# Designing a minibinder for a sulfur carrier protein

The target was the molybdopterin synthase sulfur carrier subunit from Actinomycetota.

Target sequence: MSVKVRIFYPELRRLVDSPDEVRVSGATVGECLADLAERYPGAGKLLLDARGHLLPQVYVFVNMESMYKADLARAVTAKDELIIAVLASGG

Starting binder: SARERELRRIGRLIDILGLVRRQIRRAEAAIGVSPHAAEDAQIYRDLYSLLSPNVTRRRRALQ

Computed backbone of the complex, before any changes:
Amino acid sequence: MSVKVRIFYPELRRLVDSPDEVRVSGATVGECLADLAERYPGAGKLLLDARGHLLPQVYVFVNMESMYKADLARAVTAKDELIIAVLASGG
Amino acid sequence: SARERELRRIGRLIDILGLVRRQIRRAEAAIGVSPHAAEDAQIYRDLYSLLSPNVTRRRRALQ
């Protein structure tokens, strides 16, 4: 089963071939991001630090209804969508 | 309470929309200077359009 990913992170969108048709596999947010990083070289550096934590400026939402920065351990299913954005403040 | 938690979620969404608007303004200001600026501006405008109806809907549900 695959999870749809909606990308609103300009540099990440430029790394993928069909940025509006991205799907990943995983049972949690973190597993989905790891799968994305494996599929697209360079994506991991845009999303995660060396320890596997989400970079501070990177926001991942699970469906528009939850609308908070995702906990990487949060469970996801094929009915969910991930929304990835970069929202650098002050920078 | 459930209502207080929902109000906090709405507040976070409003804060996020503010950050998105700032990114839009930054990208628009870079048009003609940065080669991807117009495209980046559109990406952030699309994100804003995706998120903003959710704020309206959630606020109405609390009425």
């Amino acid at each position: 089963m695959s999870v749809k990913v909606r990308i609103f992170y300009p540099e990440l969108r430029r790394l993928v071939d069909s940025p509006d048709e991205v799907r990943v596999s995983g049972a949690t947010v973190g597993e989905c991001l790891a799968d994305l990083a494996e599929r697209y070289p360079g994506a991991g550096k845009l999303l995660l630090d060396a320890r596997g934590h989400l970079l501070p400026q990177v926001y991942v939402f699970v469906n528009m209804e939850s609308m908070y920065k995702a906990d990487l351990a949060r469970a996801v299913t094929a009915k969910d969508e991930l929304i990835i954005a970069v929202l650098a403040s002050g920078g | 309470s459930a209502r207080e938690r929902e109000l906090r979620r709405i507040g976070r969404l409003i804060d996020i929309l503010g950050l998105v608007r700032r990114q839009i303004r930054r990208a628009e200001a870079a048009i003609g200077v940065s080669p991807h600026a117009a495209e980046d501006a559109q990406i952030y405008r699309d994100l804003y359009s995706l998120l903003s109806p959710n704020v309206t809907r959630r606020r109405r549900a609390l009425q």

Every complex described here was modeled, and every binding outcome was predicted from those models rather than measured.

## Helix 1 and the connecting loop

The starting binder served as the first template, meaning the best design so far. Step 1, L19Q, replaced a helix 1 leucine that rested against the target's Leu87. The predicted effect was neutral, so the template was kept. Gln19 still met Leu87 and also reached the neighboring Ala88, suggesting that glutamine's methylene groups could stand in for leucine here.

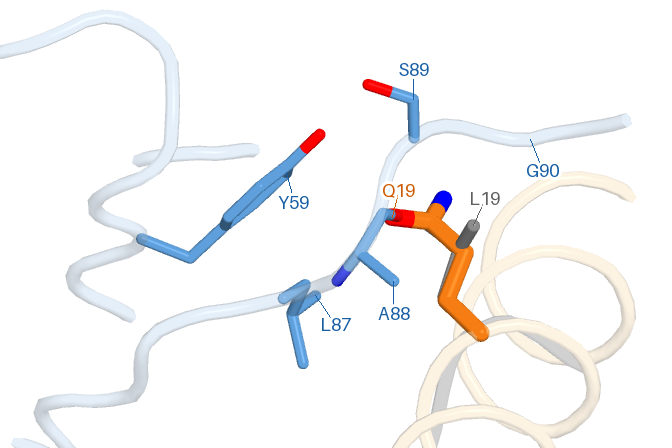
L19Q, with the old side chain in gray, the new one in orange, and target residues including Leu87 and Ala88 in blue. Dashes in these pictures mark polar contacts in a single prediction; the text counts only contacts that most of the models share.

Step 2 was R12H+R26I+H36Y. The binder's Arg12 had grazed target Tyr68, its Arg26 had brushed target Ala88 to Gly90, and its loop residue His36 had leaned on target Arg14. By the score, the variant was level with the template and was not adopted. His12 lay against target Met67 and Tyr68 and hydrogen-bonded to the Met67 backbone, Ile26 made no lasting contact, and Tyr36 stayed on Arg14. A new hydrogen bond thus did not guarantee a net gain.

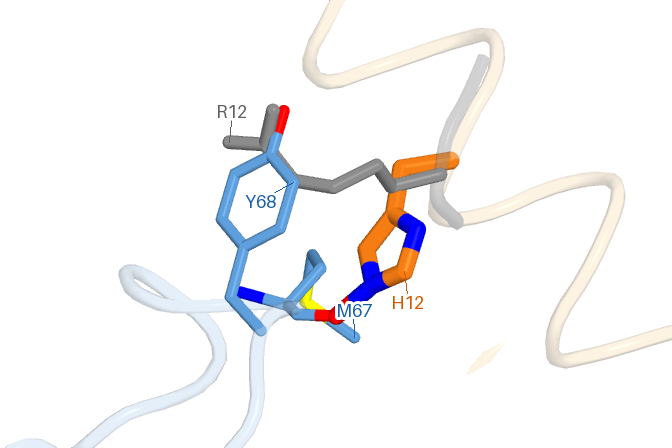
R12H beside target Met67 and Tyr68.

## Around the target's Phe8, Met64 and Met67

In step 3, L47Q altered a helix 2 leucine that touched target Phe8. Predicted binding was essentially unchanged, and Leu47 stayed. Gln47 kept the contact, so a neutral polar side chain of similar size seemed acceptable beside this ring.

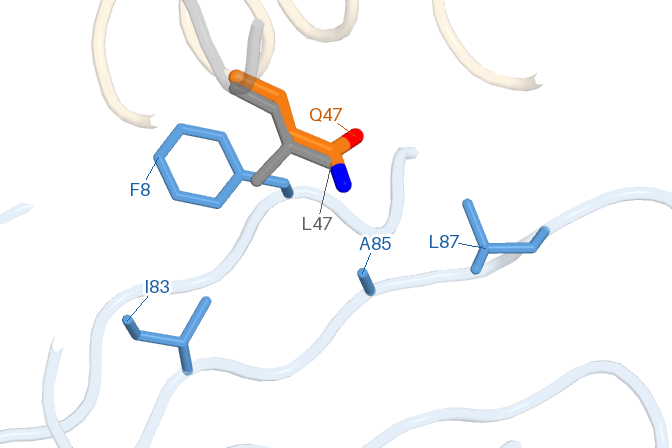
L47Q with target Phe8, Ile83, Ala85 and Leu87.

Step 4, L50M, changed a leucine nestled among target Arg6, Phe8, Met64 and Ile83. The score hardly distinguished the two designs, and the template stood. Met50 retained all these partners except Arg6, as might be expected when one hydrophobic chain replaces another of similar volume.

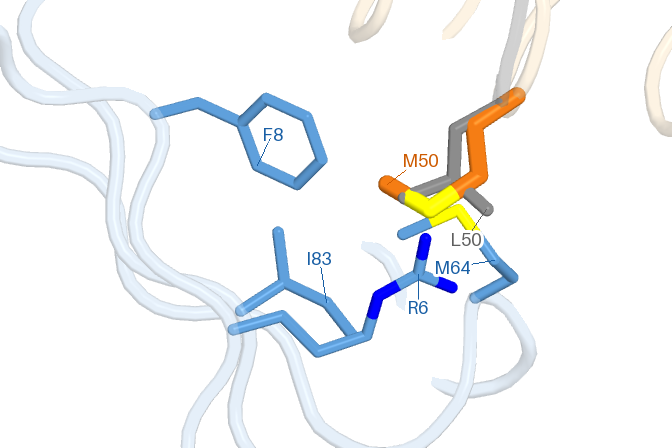
L50M among target Arg6, Phe8, Met64 and Ile83.

Step 5, L13N, replaced the helix 1 leucine lying against target Met67. The edit was predicted to diminish binding and was discarded. Asn13 still touched Met67, although the binder's Asn54 no longer rested on target Met64. A short, polar amide was probably a poor partner for methionine, since it would give up contact with water for little in return.

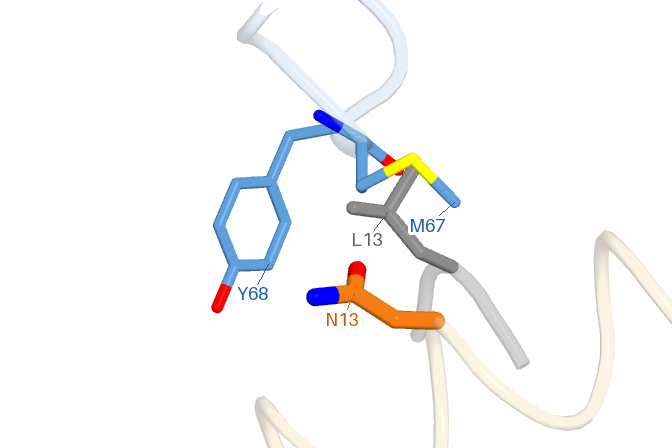
L13N near target Met67 and Tyr68.

Step 6 combined Y44M+D46V+L47W on helix 2. Tyr44 had touched target Pro10 and hydrogen-bonded to the backbone of target Val86, while Asp46 and Leu47 had both met target Phe8. The variant was inferior by the score. Met44 kept Pro10 without the hydrogen bond, Val46 kept Phe8, and Trp47 spread across target Phe8, Phe61, Met64, Ile83 and Ala85. The binder's Leu50 lost target Arg6 and Met64, so the bulky indole may have crowded it, though either accompanying edit could also have been responsible.

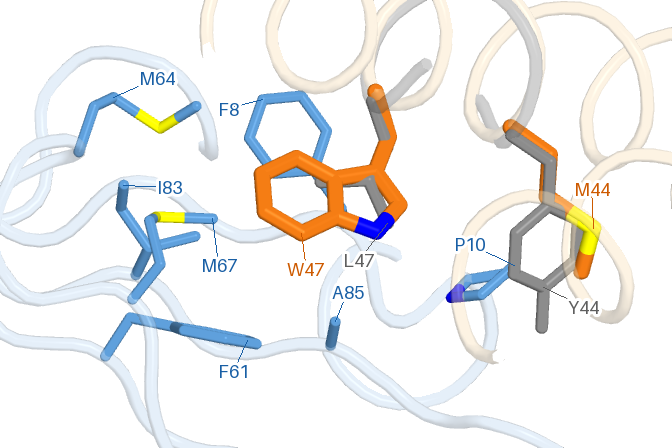
L47W and Y44M with target residues including Phe8, Pro10, Phe61 and Met64.

## The target's C-terminal segment and its surroundings

Step 7, Q23W, replaced a helix 1 glutamine that only skimmed target Val86, Leu87 and Ala88. The predicted effect was negative. Trp23 lay on Ala88 and hydrogen-bonded to its backbone, and the binder's Leu19 reached target Ser89. These added contacts did not explain the decline; perhaps a large, rigid ring fitted awkwardly beside the target's tail.

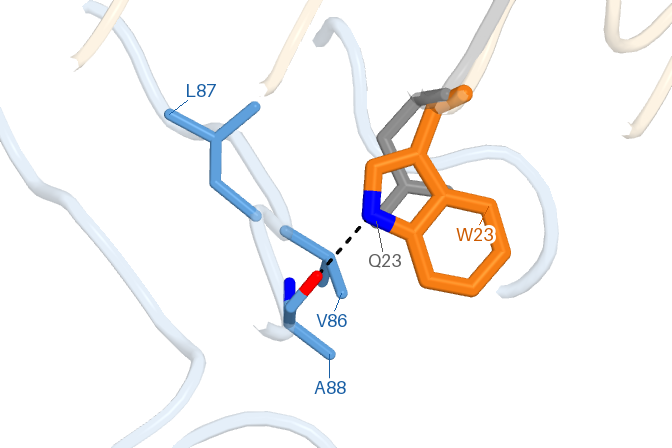
Q23W alongside target Val86, Leu87 and Ala88.

In step 8, R26V removed an arginine in glancing contact with target Ala88, Ser89 and Gly90. Predicted binding stayed about the same, and the template was retained. Val26 had no persistent partner on the target, suggesting that the arginine's reach and charge had contributed little.

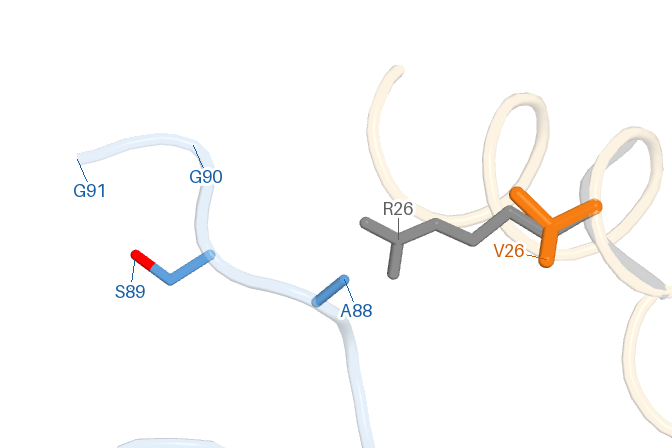
R26V and the target stretch from Ala88 to Gly91.

Step 9 was Q23H+Y44I+L47K. In the template, Gln23 skimmed the target's tail, Tyr44 engaged target Pro10 and Val86, and Leu47 met target Phe8. The combination was predicted to diminish binding greatly. The binder could not be placed reliably, so no new contacts could be read. Putting a charged lysine against a hydrophobic surface was one plausible cause and losing the tyrosine ring another, but the edits could not be separated.

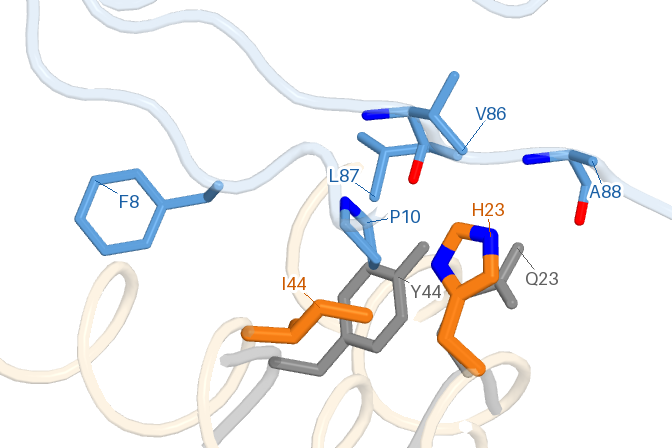
Q23H and Y44I, overlaid on the template's pose, with target Phe8, Pro10 and Val86 to Ala88.

Step 10, R12K+Q23R+L47V, changed the arginine that grazed target Tyr68, the glutamine beside the target's tail and the leucine on target Phe8. By the score, the result was inferior to the template. Lys12 settled on Tyr68, Arg23 on target Ala88 and Val47 on Phe8. With all three still in contact, the cause was unclear, although the decline echoed the earlier cost of replacing Gln23 alone.

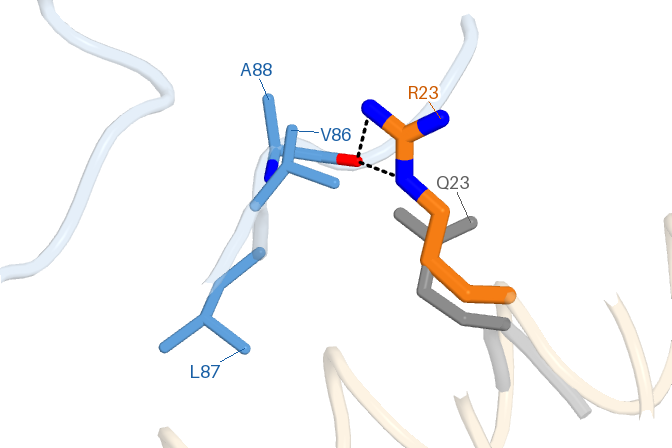
Q23R next to target Val86, Leu87 and Ala88.

## The hydrophobic center and its margins

Step 11, L50V, shortened the leucine that spanned target Arg6, Phe8, Met64 and Ile83. The predicted effect was negligible, and the template remained. Val50 reached only Met64, which suggested that this position mattered less than its many neighbors implied.

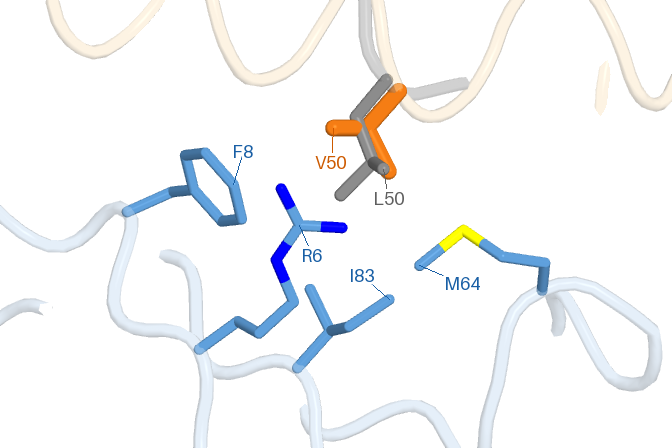
L50V facing target Arg6, Phe8, Met64 and Ile83.

Step 12, V33E, changed a binder loop residue with no regular target contact. The variant roughly tied with the template by the score and was set aside. Glu33 also stayed clear of the target, presumably leaving its charge in water. The hydrogen bond from binder Tyr44 to target Val86 vanished even with this remote edit, as it had in several other neutral steps, so it appeared fragile and dispensable.

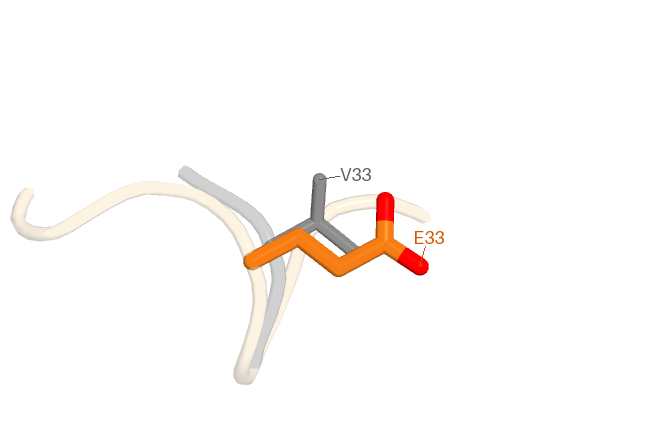
V33E, with no target residue near enough to be drawn.

Step 13 brought L13M+V20P+D46T. The binder's Leu13 had rested on target Met67, its Val20 had brushed target Leu87, and its Asp46 had touched target Phe8. The predicted effect was strongly negative, and no trustworthy arrangement of the complex emerged. Proline lacks the backbone amide hydrogen that a helix relies on, so Pro20 may have disrupted helix 1, though it was never tested alone.

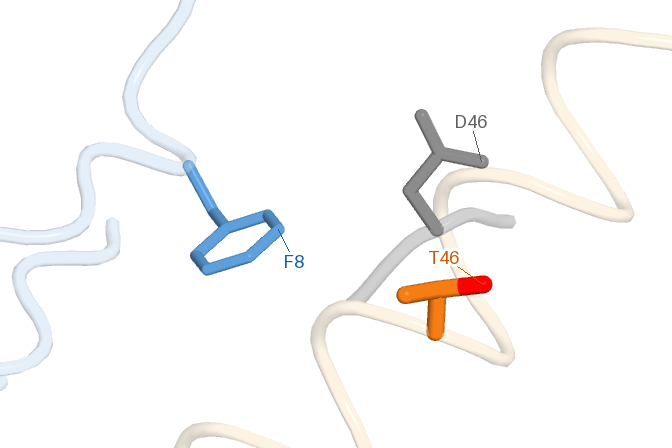
D46T, superimposed on the template's pose, with target Phe8.

Step 14 was D40S+L47D+L51I. On helix 2, Asp40 had touched target Pro10 and formed a salt bridge with target Arg14, Leu47 had met target Phe8, and Leu51 had no consistent partner. This variant was far inferior by the score. Its placement was too uncertain to assign contacts. Removing a salt bridge and pressing a carboxylate toward a nonpolar patch were both possible reasons.

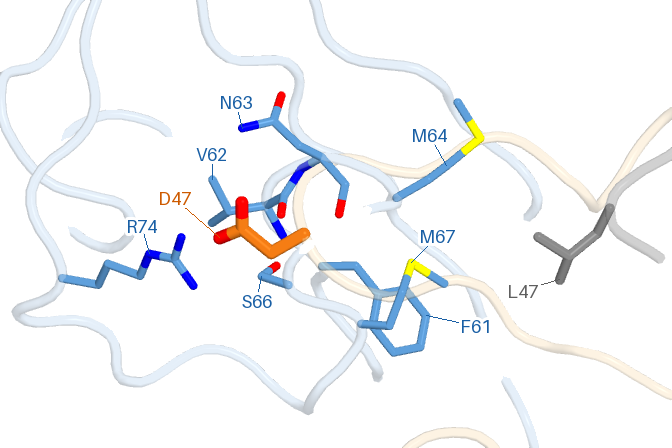
L47D, laid onto the template's pose, with target residues including Phe61, Met64 and Met67.

In step 15, I16M+Y44V+L50I changed the isoleucine on target Phe61, the tyrosine at target Pro10 and Val86, and the leucine among target Arg6, Phe8, Met64 and Ile83. Together, the edits were predicted to diminish binding. Met16 kept Phe61 and added target Leu87, which binder Leu19 lost. Ile50 preserved its partners, but Val44 fell out of contact. Uncovering Pro10 may have been costly, although no edit was isolated.

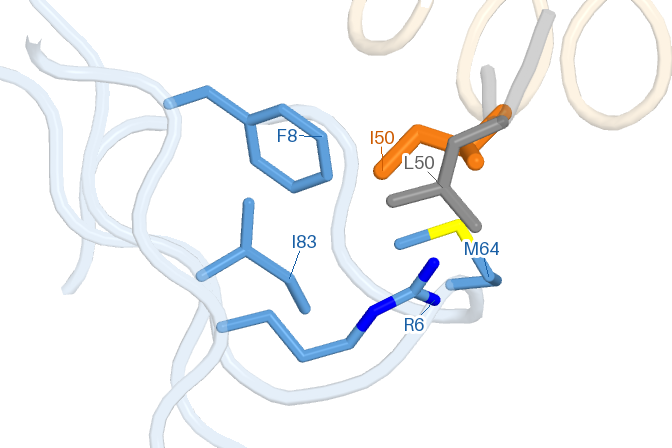
L50I amid target Arg6, Phe8, Met64 and Ile83.

## Both helices, from the target's Leu87 to its arginines

Step 16, L19V, returned to the leucine against target Leu87. The variant was superior by the score and became the new template. Val19 kept that contact, binder Ile16 also reached Leu87, and binder Tyr44 lost its hydrogen bond. Both shifts had occurred in neutral steps too, so they did not explain the gain. Since glutamine had made no difference here, the shorter valine may simply have fitted the target's tail more comfortably than either longer chain.

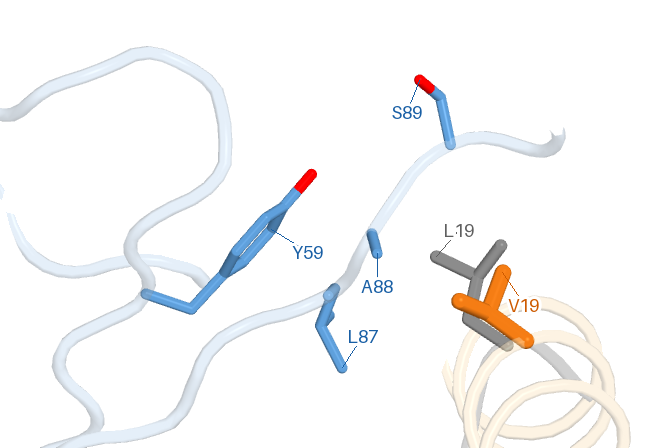
L19V with target Tyr59, Leu87, Ala88 and Ser89.

Step 17 added D46E+L47F+L50M to the Val19 template. All three old residues touched target Phe8; Leu47 now also met target Ala85, and Leu50 met target Arg6, Met64 and Ile83. The set was predicted to boost binding and was carried forward. Glu46 kept Phe8 and formed a salt bridge with target Arg13, Phe47 lay against Phe8 and Ala85, and Met50 gave up only Arg6. Glutamate's longer reach and an aromatic partner for Phe8 were both plausible contributors. L50M alone had been neutral on the earlier template, but no single edit could be credited.

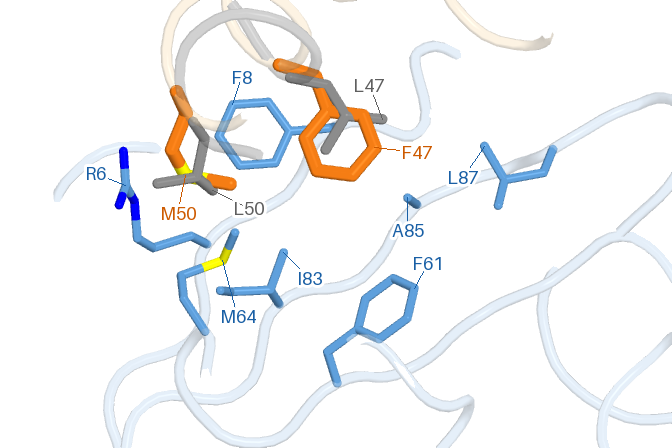
L50M and L47F with target residues including Phe8, Met64, Ile83 and Ala85.

Step 18 was R22V+Q23N+H36F. In the updated template, Arg22 had no stable target contact, Gln23 hydrogen-bonded to the backbone of target Val86 and Ala88, and His36 leaned on target Arg14. The predicted effect was negative, so the edits were dropped. Val22 remained out of contact and Phe36 stayed on Arg14, while Asn23 bonded only to Val86. Asparagine was perhaps too short to bridge both backbone sites, though the other edits may have contributed.

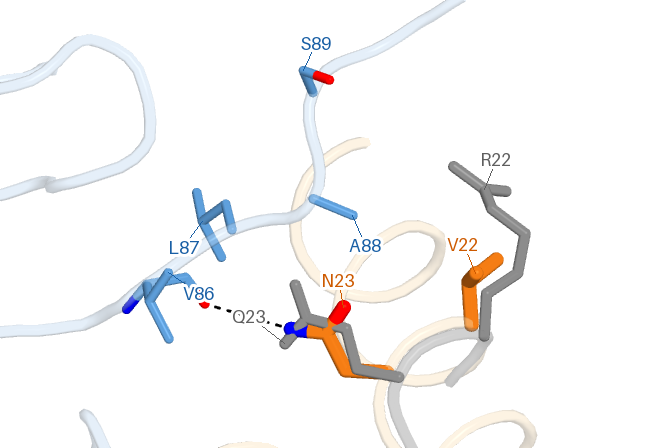
Q23N and R22V beside the target stretch from Val86 to Ser89.

Step 19, R22Q+H36M+M50Q, changed the same unengaged arginine, the histidine on target Arg14 and the methionine against target Phe8, Met64 and Ile83. Predicted binding was about equal to that of the template, which was kept. Gln22 found no partner and Met36 held Arg14. Gln50 retained Met64 and hydrogen-bonded to target Arg6, while binder Phe47 extended to target Met67 and Ile83. These gains may have offset the lost hydrophobic contacts.

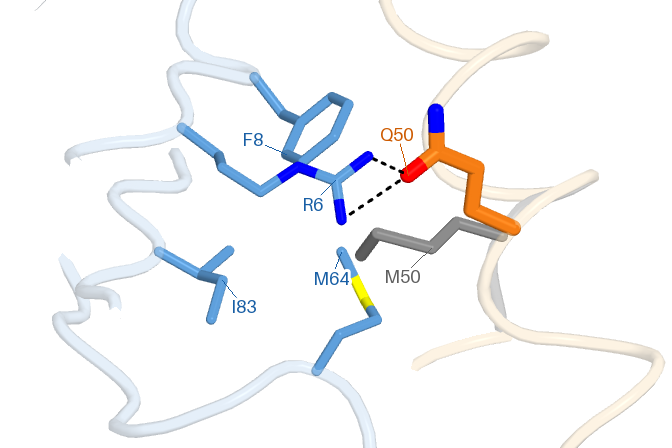
M50Q with target Arg6, Phe8, Met64 and Ile83.

## The interface as a whole

The best design overall carried L19V+D46E+L47F+L50M. It was superior to the starting binder by the score, and its interface was predicted with confidence.

Final binder: SARERELRRIGRLIDILGVVRRQIRRAEAAIGVSPHAAEDAQIYREFYSMLSPNVTRRRRALQ

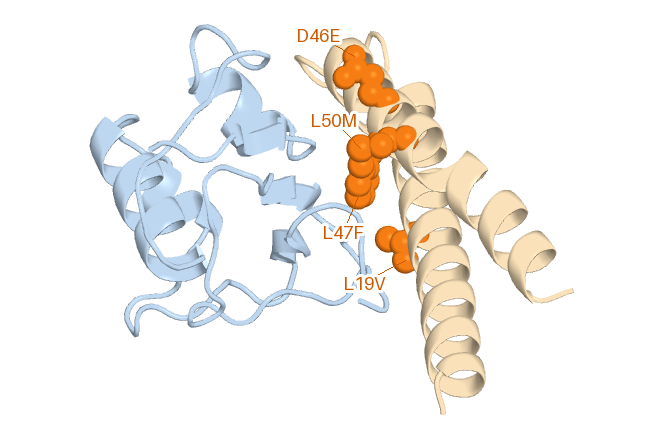
The final complex, with the target in pale blue, the binder in pale orange and the side chains changed by L19V+D46E+L47F+L50M as orange spheres.

The predictions favored a hydrophobic center flanked by acidic side chains. On helix 1, that meant Leu13 against target Met67, Ile16 against target Phe61, and a compact Val19 beside target Leu87. On helix 2, Ile43, Phe47 and Met50 surrounded target Phe8, and Tyr44 covered target Pro10. The binder's Glu39 and Asp40 paired with target Arg14, and its Glu46 with target Arg13. Support for Glu46 and Phe47 came only from their joint step, and positions 39 and 43 were never varied.

The predictions also favored keeping the binder's Gln23, whose amide reached the backbone of the target's tail, and its Tyr44. Every variant that replaced either fared worse, although only Q23W was tested alone. Binder positions 26, 33 and 50 were more forgiving.

The clearest things to avoid were a short polar residue at binder position 13 and a bulky ring at 23. Combined edits also cautioned against a charge at 47, a proline within helix 1 and the loss of Asp40. Extra contacts alone did not reliably improve predicted binding; the models favored nonpolar side chains of fitting size on the target's hydrophobic patch and acids within reach of its Arg13 and Arg14.